# Nanobody design against a DUF2969 domain-containing protein

The target was a DUF2969 domain-containing protein from Lactobacillaceae.

Target sequence: MSKKKQNIDVNLDEKKNSKGEVVQTLKIGSELIGEITTKESGMVADYRHKKTFPVKTVDEGIQMLISEYNLHH

Starting nanobody, numbered sequentially along the chain: QVQLQESGGGLVQAGGSLRLSCAASERTDSIKAMGWFRQGPGKEREFAAAIILDYGVTYYADSVKGRFTISRDNDKNTVYLQMNSLKPDDTAVYYCAAQTDRGFNFMKSEKEYDYWGQGTQVTVSS

Predicted starting complex, target first:
Amino acid sequence: MSKKKQNIDVNLDEKKNSKGEVVQTLKIGSELIGEITTKESGMVADYRHKKTFPVKTVDEGIQMLISEYNLHH
Amino acid sequence: QVQLQESGGGLVQAGGSLRLSCAASERTDSIKAMGWFRQGPGKEREFAAAIILDYGVTYYADSVKGRFTISRDNDKNTVYLQMNSLKPDDTAVYYCAAQTDRGFNFMKSEKEYDYWGQGTQVTVSS
Repeated sequence: MSKKKQNIDVNLDEKKNSKGEVVQTLKIGSELIGEITTKESGMVADYRHKKTFPVKTVDEGIQMLISEYNLHH
Repeated sequence: QVQLQESGGGLVQAGGSLRLSCAASERTDSIKAMGWFRQGPGKEREFAAAIILDYGVTYYADSVKGRFTISRDNDKNTVYLQMNSLKPDDTAVYYCAAQTDRGFNFMKSEKEYDYWGQGTQVTVSS
């Protein structure tokens, strides 16, 4: 049984939205996987505008977004 | 505990390229992220690039984005910094850093990294 691990060029970037909240965007190439937003009420990871997850850290947000990406591919 | 050894520094002409390597000790399964910081003459140390090892997620300072590429070896705890289109302003001691904690919020912050290498000099002549 052959196991293949794909090397994925995943990039994290940082911006501020119109409310001044810090938003970190996770992309494969130019494809958006999701965003992690630090809001007054807490940090939220948003997978492709389809699912949101409350998270405690950016690292947790990245883990959740990558897991969702792998689940749907 | 974790020991980091940089290599690949040297003297290069402006517009040239260098590839830095950072090898972590054999206790590498606890390392979650590795990155590069740099300190130019008379300047404070600043973030250059980082990678989250489990996922290959990369993060770059604006000053190096598009010119530098951080990568990792698949079954090893070695990271590389490919530096292209080098400028005299890239002259610095480059430090490898590693984080072994499970959670972090800002990969650009030195406080997020637990272990540091000794540094390797990169000099870009005009």

All structures and binding effects described here were predicted rather than measured, and they may be mistaken.

## CDR2 and the neighboring loops

Modeling suggested that, with Thr58Trp in CDR2 and Phe104Lys in CDR3, the binder lost affinity for the target. Thr58 had paired its backbone with target Val10 and Leu12 and made further hydrogen bonds to Val10 and Asn11. Phe104 had bonded to the backbone of target Val58 and rested against Asp59. The candidate could not be placed reliably, and either mutation may have been responsible.

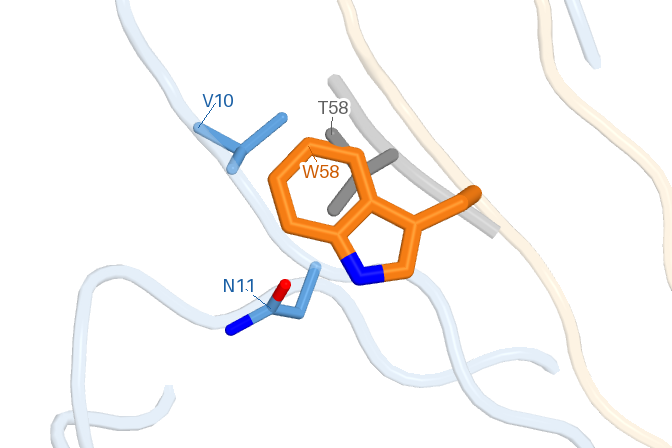
Thr58Trp beside target Val10 and Asn11, with the old side chain in gray, the new one in orange and target residues in blue. Dashes in these pictures mark polar contacts in a single prediction; the text follows the consensus of the predictions, so the two can differ.

The predicted effect of Tyr59Phe on binding was detrimental. This CDR2 tyrosine had lain along target strand residues Leu12, Asp13 and Glu14, hydrogen bonding to the last. Phenylalanine keeps the ring without its hydroxyl, but no trustworthy complex emerged to show whether that bond explained the loss.

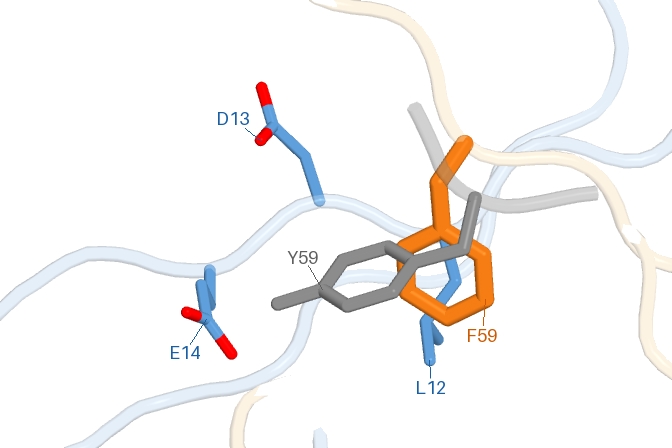
Tyr59Phe with target Leu12, Asp13 and Glu14.

The modeled interaction of the Val57Thr candidate lost strength against the parent sequence. Val57, in CDR2, had packed against target Val10 and Leu26, whereas the threonine's contacts were uncertain. The two side chains are similar in shape, so the likely cost was bringing a hydroxyl into nonpolar surroundings.

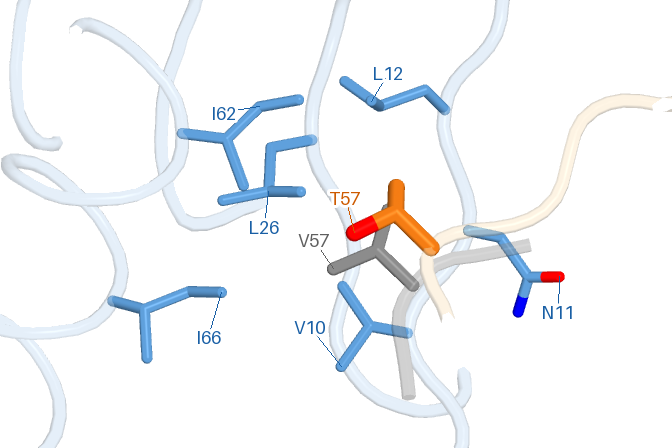
Val57Thr among target Val10, Leu12, Leu26, Ile62 and Ile66.

The candidate combining Ala33Lys in CDR1 with Tyr113Ala in CDR3 was predicted to be a weaker binder than the parent sequence. Neither original residue had touched the target consistently, and the candidate had no dependable binding geometry. The contacts offered no explanation, and the starting design remained the parent.

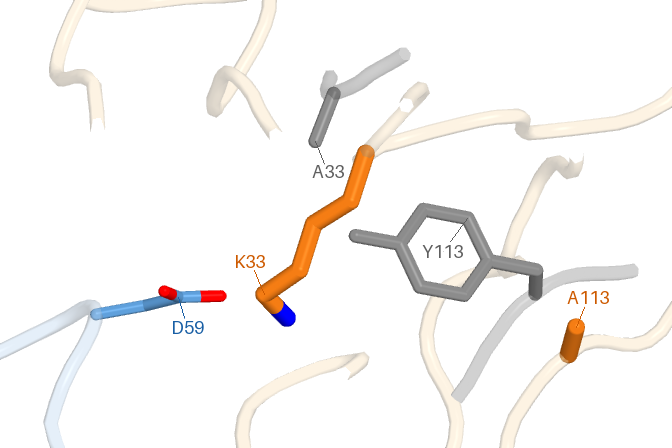
Ala33Lys and Tyr113Ala, shown with target Asp59.

## The CDR2 side chains

Computed binding placed Gly56Asn above the parent sequence. The glycine had grazed target Ile8 and Val10, and the asparagine only brushed Val10. Elsewhere, binder Tyr55 lost contact with target Gln63, and binder Asp62 approached the like-charged target Asp13. None of this accounted for the gain, although replacing a flexible glycine may have steadied the loop. Asn56 was carried forward.

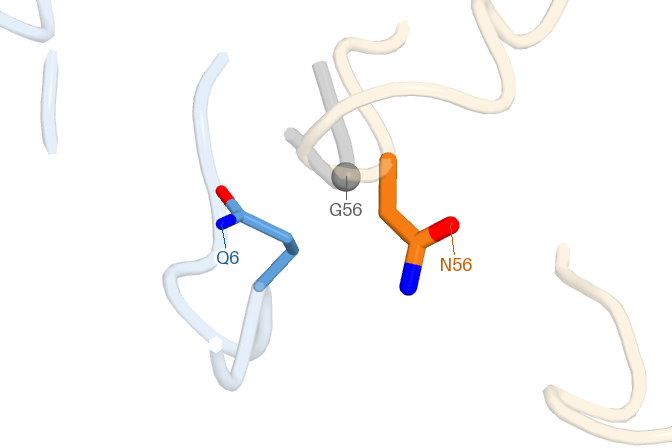
Gly56Asn near target Gln6.

Modeling suggested that, upon Tyr59Ala, the binder retained its affinity. Alanine still touched target Leu12 but gave up the packing on Asp13 and Glu14 and the hydrogen bond to Glu14. Binder Phe106 picked up target Val22, while Phe104 left target Asp59. The tyrosine's bond thus appeared dispensable in this parent, leaving the earlier phenylalanine result unexplained. The mutation was not adopted.

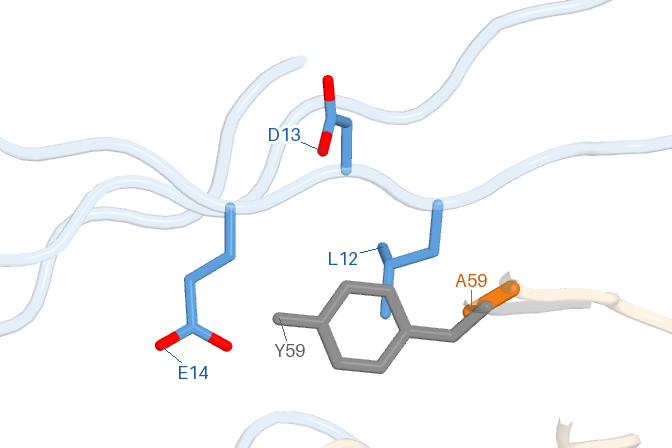
Tyr59Ala alongside target Leu12, Asp13 and Glu14.

The computed effect of Tyr55Arg on binding was unfavorable. Both side chains packed against Ile66 in the target helix, so the contacts alone did not explain the difference. An aromatic ring may simply have covered this hydrophobic residue better than a flexible, charged chain.

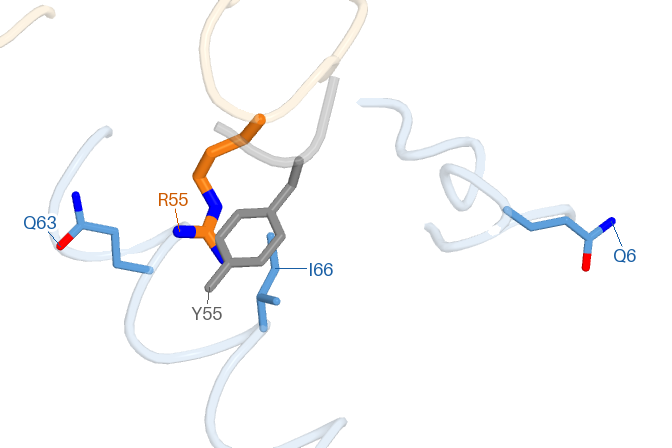
Tyr55Arg with target Gln6, Gln63 and Ile66.

The predicted interaction of the Val57Phe candidate was far weaker than that of the parent sequence. Valine had contacted both Val10 on the target strand and Ile62 on the helix, and the phenylalanine candidate found no convincing fit. Together with the threonine result, this suggested a site that needed a side chain both nonpolar and small.

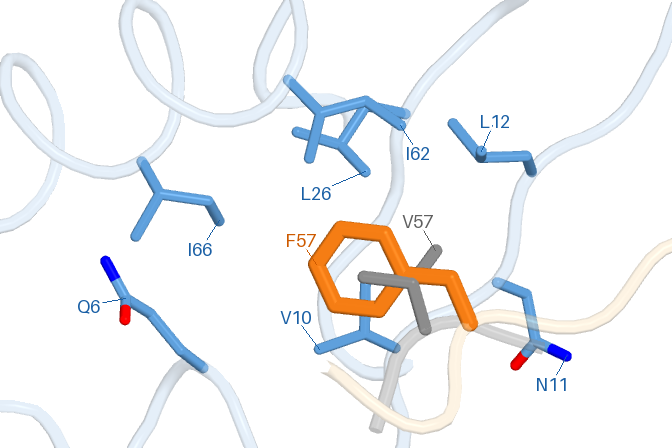
Val57Phe amid target Val10, Leu12, Leu26, Ile62 and Ile66.

## CDR3, CDR1 and the region around target Asp59

The candidate carrying Phe104Arg and Asn105Tyr was expected to be a much weaker binder than the parent sequence. Phe104 had packed on target Val58 and Asp59, both binder residues had hydrogen bonded to the Val58 backbone, and the Asn105 backbone had bonded to target Gln24. The new pair could not be positioned with confidence. Losing the aromatic packing or replacing a small amide with a bulky ring could each have disturbed this close approach.

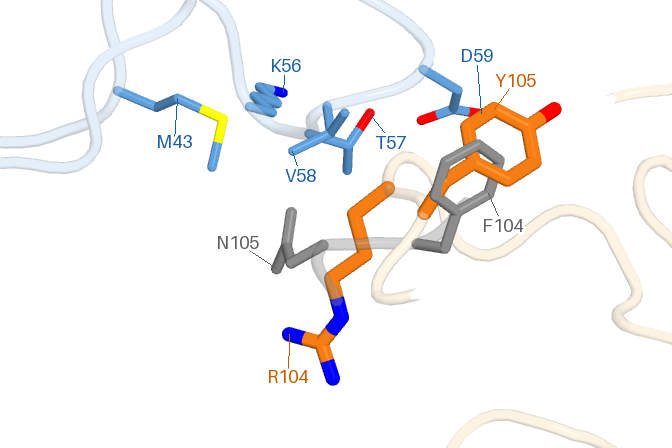
Phe104Arg and Asn105Tyr, laid onto the parent's pose, with target Met43, Lys56, Thr57, Val58 and Asp59.

Prediction put the combination of Lys32Arg and Thr58Ile far above the parent sequence. In CDR1, Lys32 had made no lasting contact, but arginine formed a salt bridge with target Asp59. Ile58 gave up the threonine's hydrogen bonds to target Asn11, kept the backbone pairing with Val10 and Leu12, and packed on Asp9.

Around them, binder Asn56 gained hydrogen bonds to target Asp9 and the Val10 backbone, and Phe104 reached target Ile62. Binder Asp62 moved away from target Asp13, while Tyr59 stopped packing on target Glu14. Arginine's broad charged group suits a carboxylate, and β-branched isoleucine suits a strand, but this candidate could not apportion the credit. Both mutations were kept.

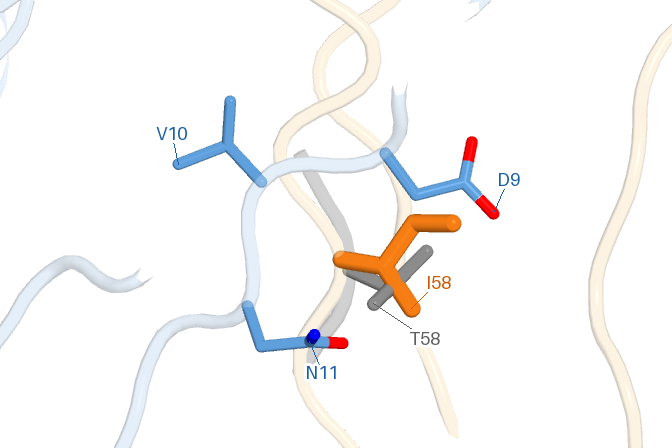
Thr58Ile beside target Asp9, Val10 and Asn11.

Modeling suggested that, upon Ala33Arg, the binder gained affinity. Neither side chain held a steady contact with the target, so any benefit was presumably indirect. Binder Tyr55, Asn56 and Ile58 gained packing on target Gln6, Asp9 and Asn11, respectively. Meanwhile Tyr59 lost its contacts with target Asp13 and Glu14, and Asn105 its bond to target Gln24. Arg33 joined the parent sequence.

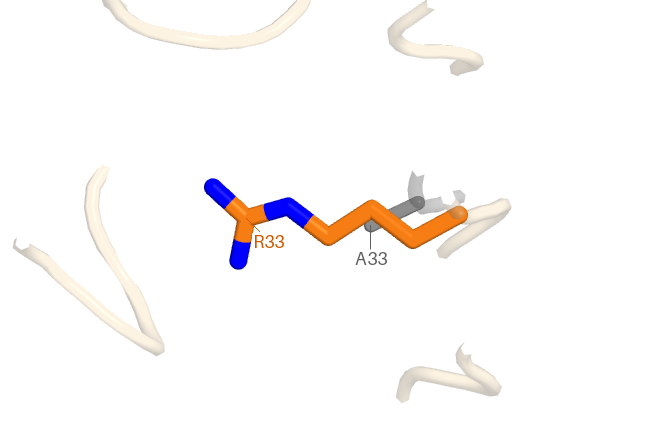
Ala33Arg, with no target residue close enough to be drawn.

## Along the target strand

The predicted effect of Val57Arg on binding was severely detrimental. Valine had nestled against target Val10 and Leu12, and no credible arrangement was found with arginine. Long and charged, it departed from both properties that this site appeared to require.

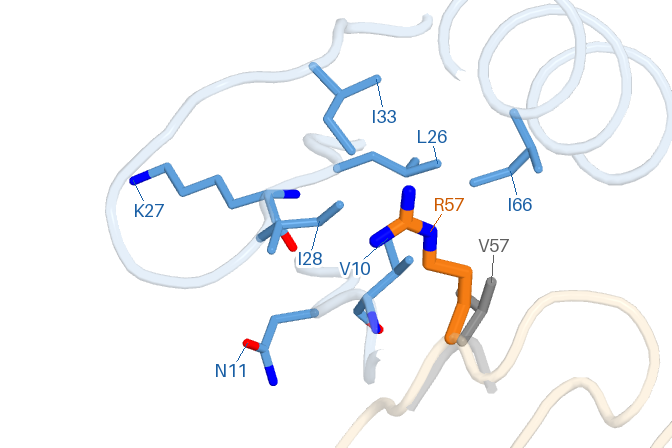
Val57Arg, superimposed on the parent's pose, with target Val10, Leu26, Ile28, Ile33 and Ile66.

The computed interaction of the Asn56Trp candidate lost strength against the parent sequence. Tryptophan preserved the backbone bond to target Val10 but neither packed on Asp9 nor hydrogen bonded to it, and binder Tyr55 lost target Gln6. A compact amide probably fitted beside this acidic loop residue better than a large indole.

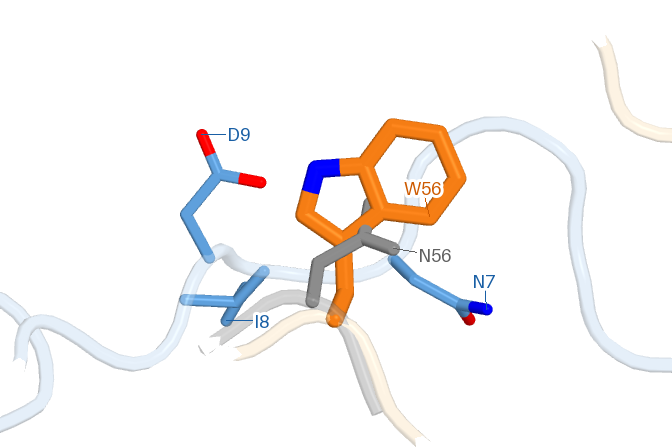
Asn56Trp next to target Asn7, Ile8 and Asp9.

The Ile58Val candidate was no different from the parent sequence in predicted binding. Valine maintained the backbone pairing with target Val10 and Leu12 and the packing on Asn11, but no longer reached Asp9. The hydrogen bond from binder Asn56 to Asp9 and the contact between Tyr55 and target Gln6 also disappeared, so neither seemed essential. Either β-branched hydrophobic residue apparently supported the strand pairing, and Ile58 stayed.

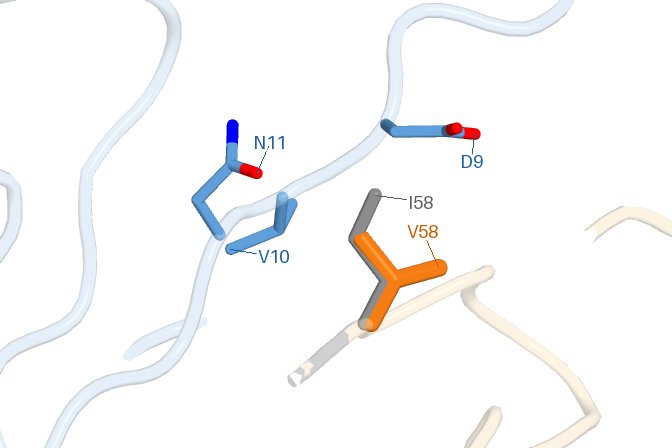
Ile58Val with target Asp9, Val10 and Asn11.

## The target helix and adjoining surface

Computed binding placed Arg32Ser below the parent sequence. Arginine had formed the salt bridge with target Asp59 and packed on Gln63, whereas the short, neutral serine made no stable contact. Several other contacts shifted, with binder Tyr55 moving from target Gln6 to Gln63 and Val57 losing target Leu12. This single mutation supported a contribution from Arg32 itself, most plausibly through its charge and reach.

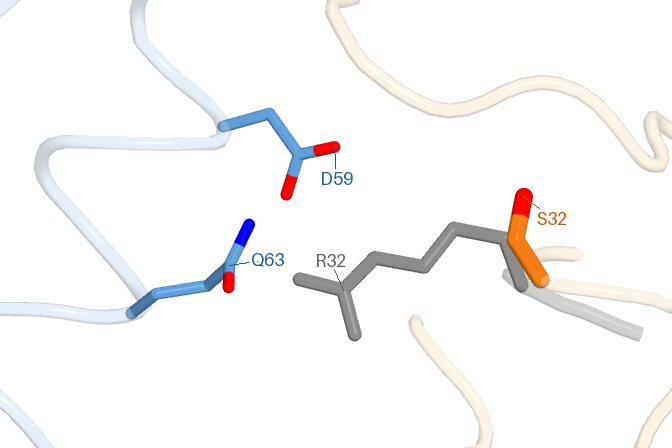
Arg32Ser facing target Asp59 and Gln63.

Modeling suggested that the binder's affinity was essentially unchanged by Arg102Gln. This CDR3 arginine had only skimmed target Asp59 and Gln63. Glutamine made a hydrogen bond to Gln63, while binder Tyr55 lost target Gln6. The new bond brought no net benefit, perhaps because exposed polar groups bond about as well to water. Arg102 was retained.

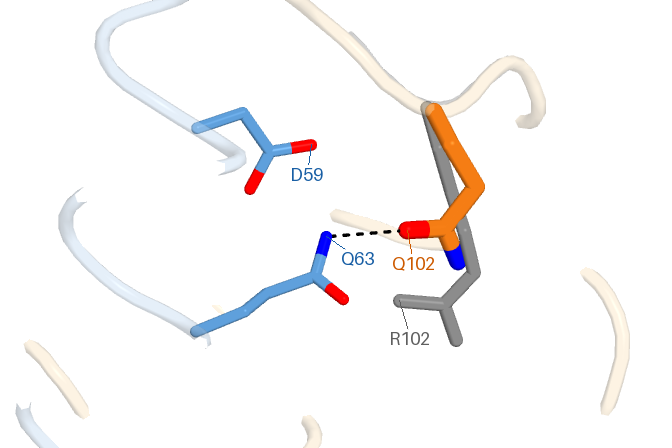
Arg102Gln near target Asp59 and Gln63.

The joint effect of Val57Leu and Met107Asn on predicted binding was strongly detrimental. Val57 had packed on target Val10 and Leu12, and Met107, in CDR3, on target Leu12, Glu14 and Gln24. The candidate's placement was too uncertain to assign contacts. Leucine may have crowded its site, or asparagine may have left Leu12 poorly covered; the two effects could not be separated.

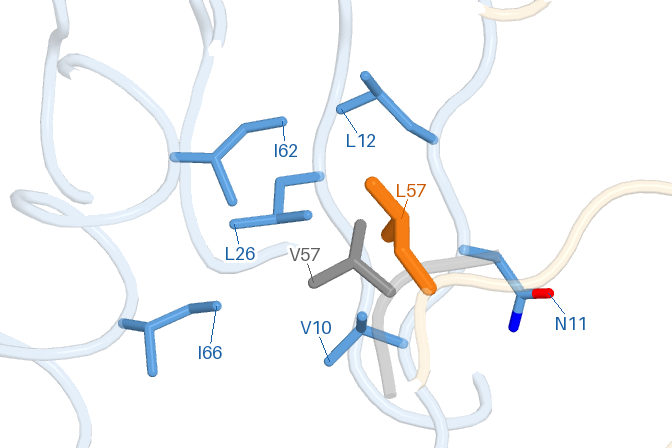
Val57Leu surrounded by target Val10, Leu12, Leu26, Ile62 and Ile66.

The modeled interaction of the Phe104Leu candidate was weaker than that of the parent sequence. Leucine kept the backbone bond and packing with target Asp59 but lost the contact with Ile62. Binder Arg32, Tyr55 and Asn56 also lost packing on target Gln63, Gln6 and Asp9, respectively. Hydrophobicity alone was apparently insufficient, and the ring's reach along the helix seemed to matter.

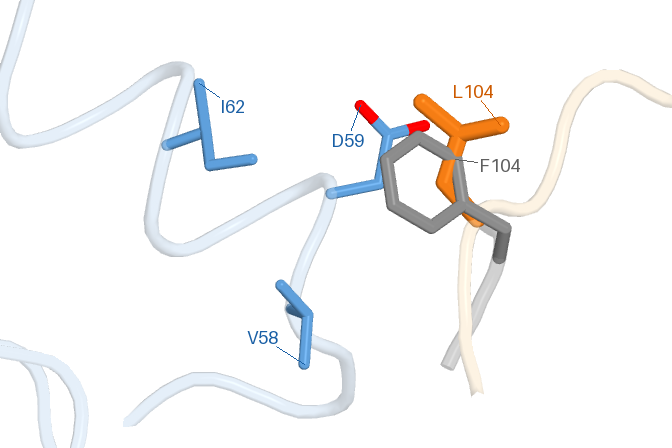
Phe104Leu against target Val58, Asp59 and Ile62.

## What the target wants from a binder

The best design carried Lys32Arg, Ala33Arg, Gly56Asn and Thr58Ile. It was predicted to bind far better than the starting nanobody, with a confidently modeled interface.

Final sequence: QVQLQESGGGLVQAGGSLRLSCAASERTDSIRRMGWFRQGPGKEREFAAAIILDYNVIYYADSVKGRFTISRDNDKNTVYLQMNSLKPDDTAVYYCAAQTDRGFNFMKSEKEYDYWGQGTQVTVSS

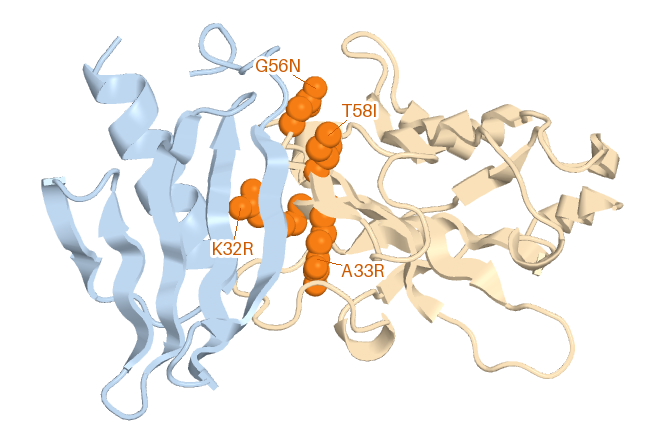
The final complex, with the target in pale blue, the binder in pale orange and the side chains that differ from the start as orange spheres.

The predictions favored a binder that paired its CDR2 backbone with target Val10 and Leu12. Along that stretch, they preferred a compact asparagine at binder position 56, valine at 57 against the target's hydrophobic side chains, and isoleucine or valine at 58. Binder Met107 also covered target Leu12, and framework Lys65 formed a salt bridge with target Asp13, although neither was tested alone.

At the target helix, the models favored arginine at binder position 32 for Asp59, phenylalanine at 104 to reach Ile62, and tyrosine at 55 against Ile66. Binder Gly103, Phe104 and Asn105 supplied hydrogen bonds to target Val58 and Asp59. Arg33 was favored without a direct contact, while alanine at binder position 59 and glutamine at 102 were tolerated.

The clearest changes to avoid, by these predictions, were polar, charged or bulky replacements for binder Val57. Tryptophan at 56, arginine at 55, serine at 32 and leucine at 104 also weakened modeled binding, as did phenylalanine at 59 in the starting design.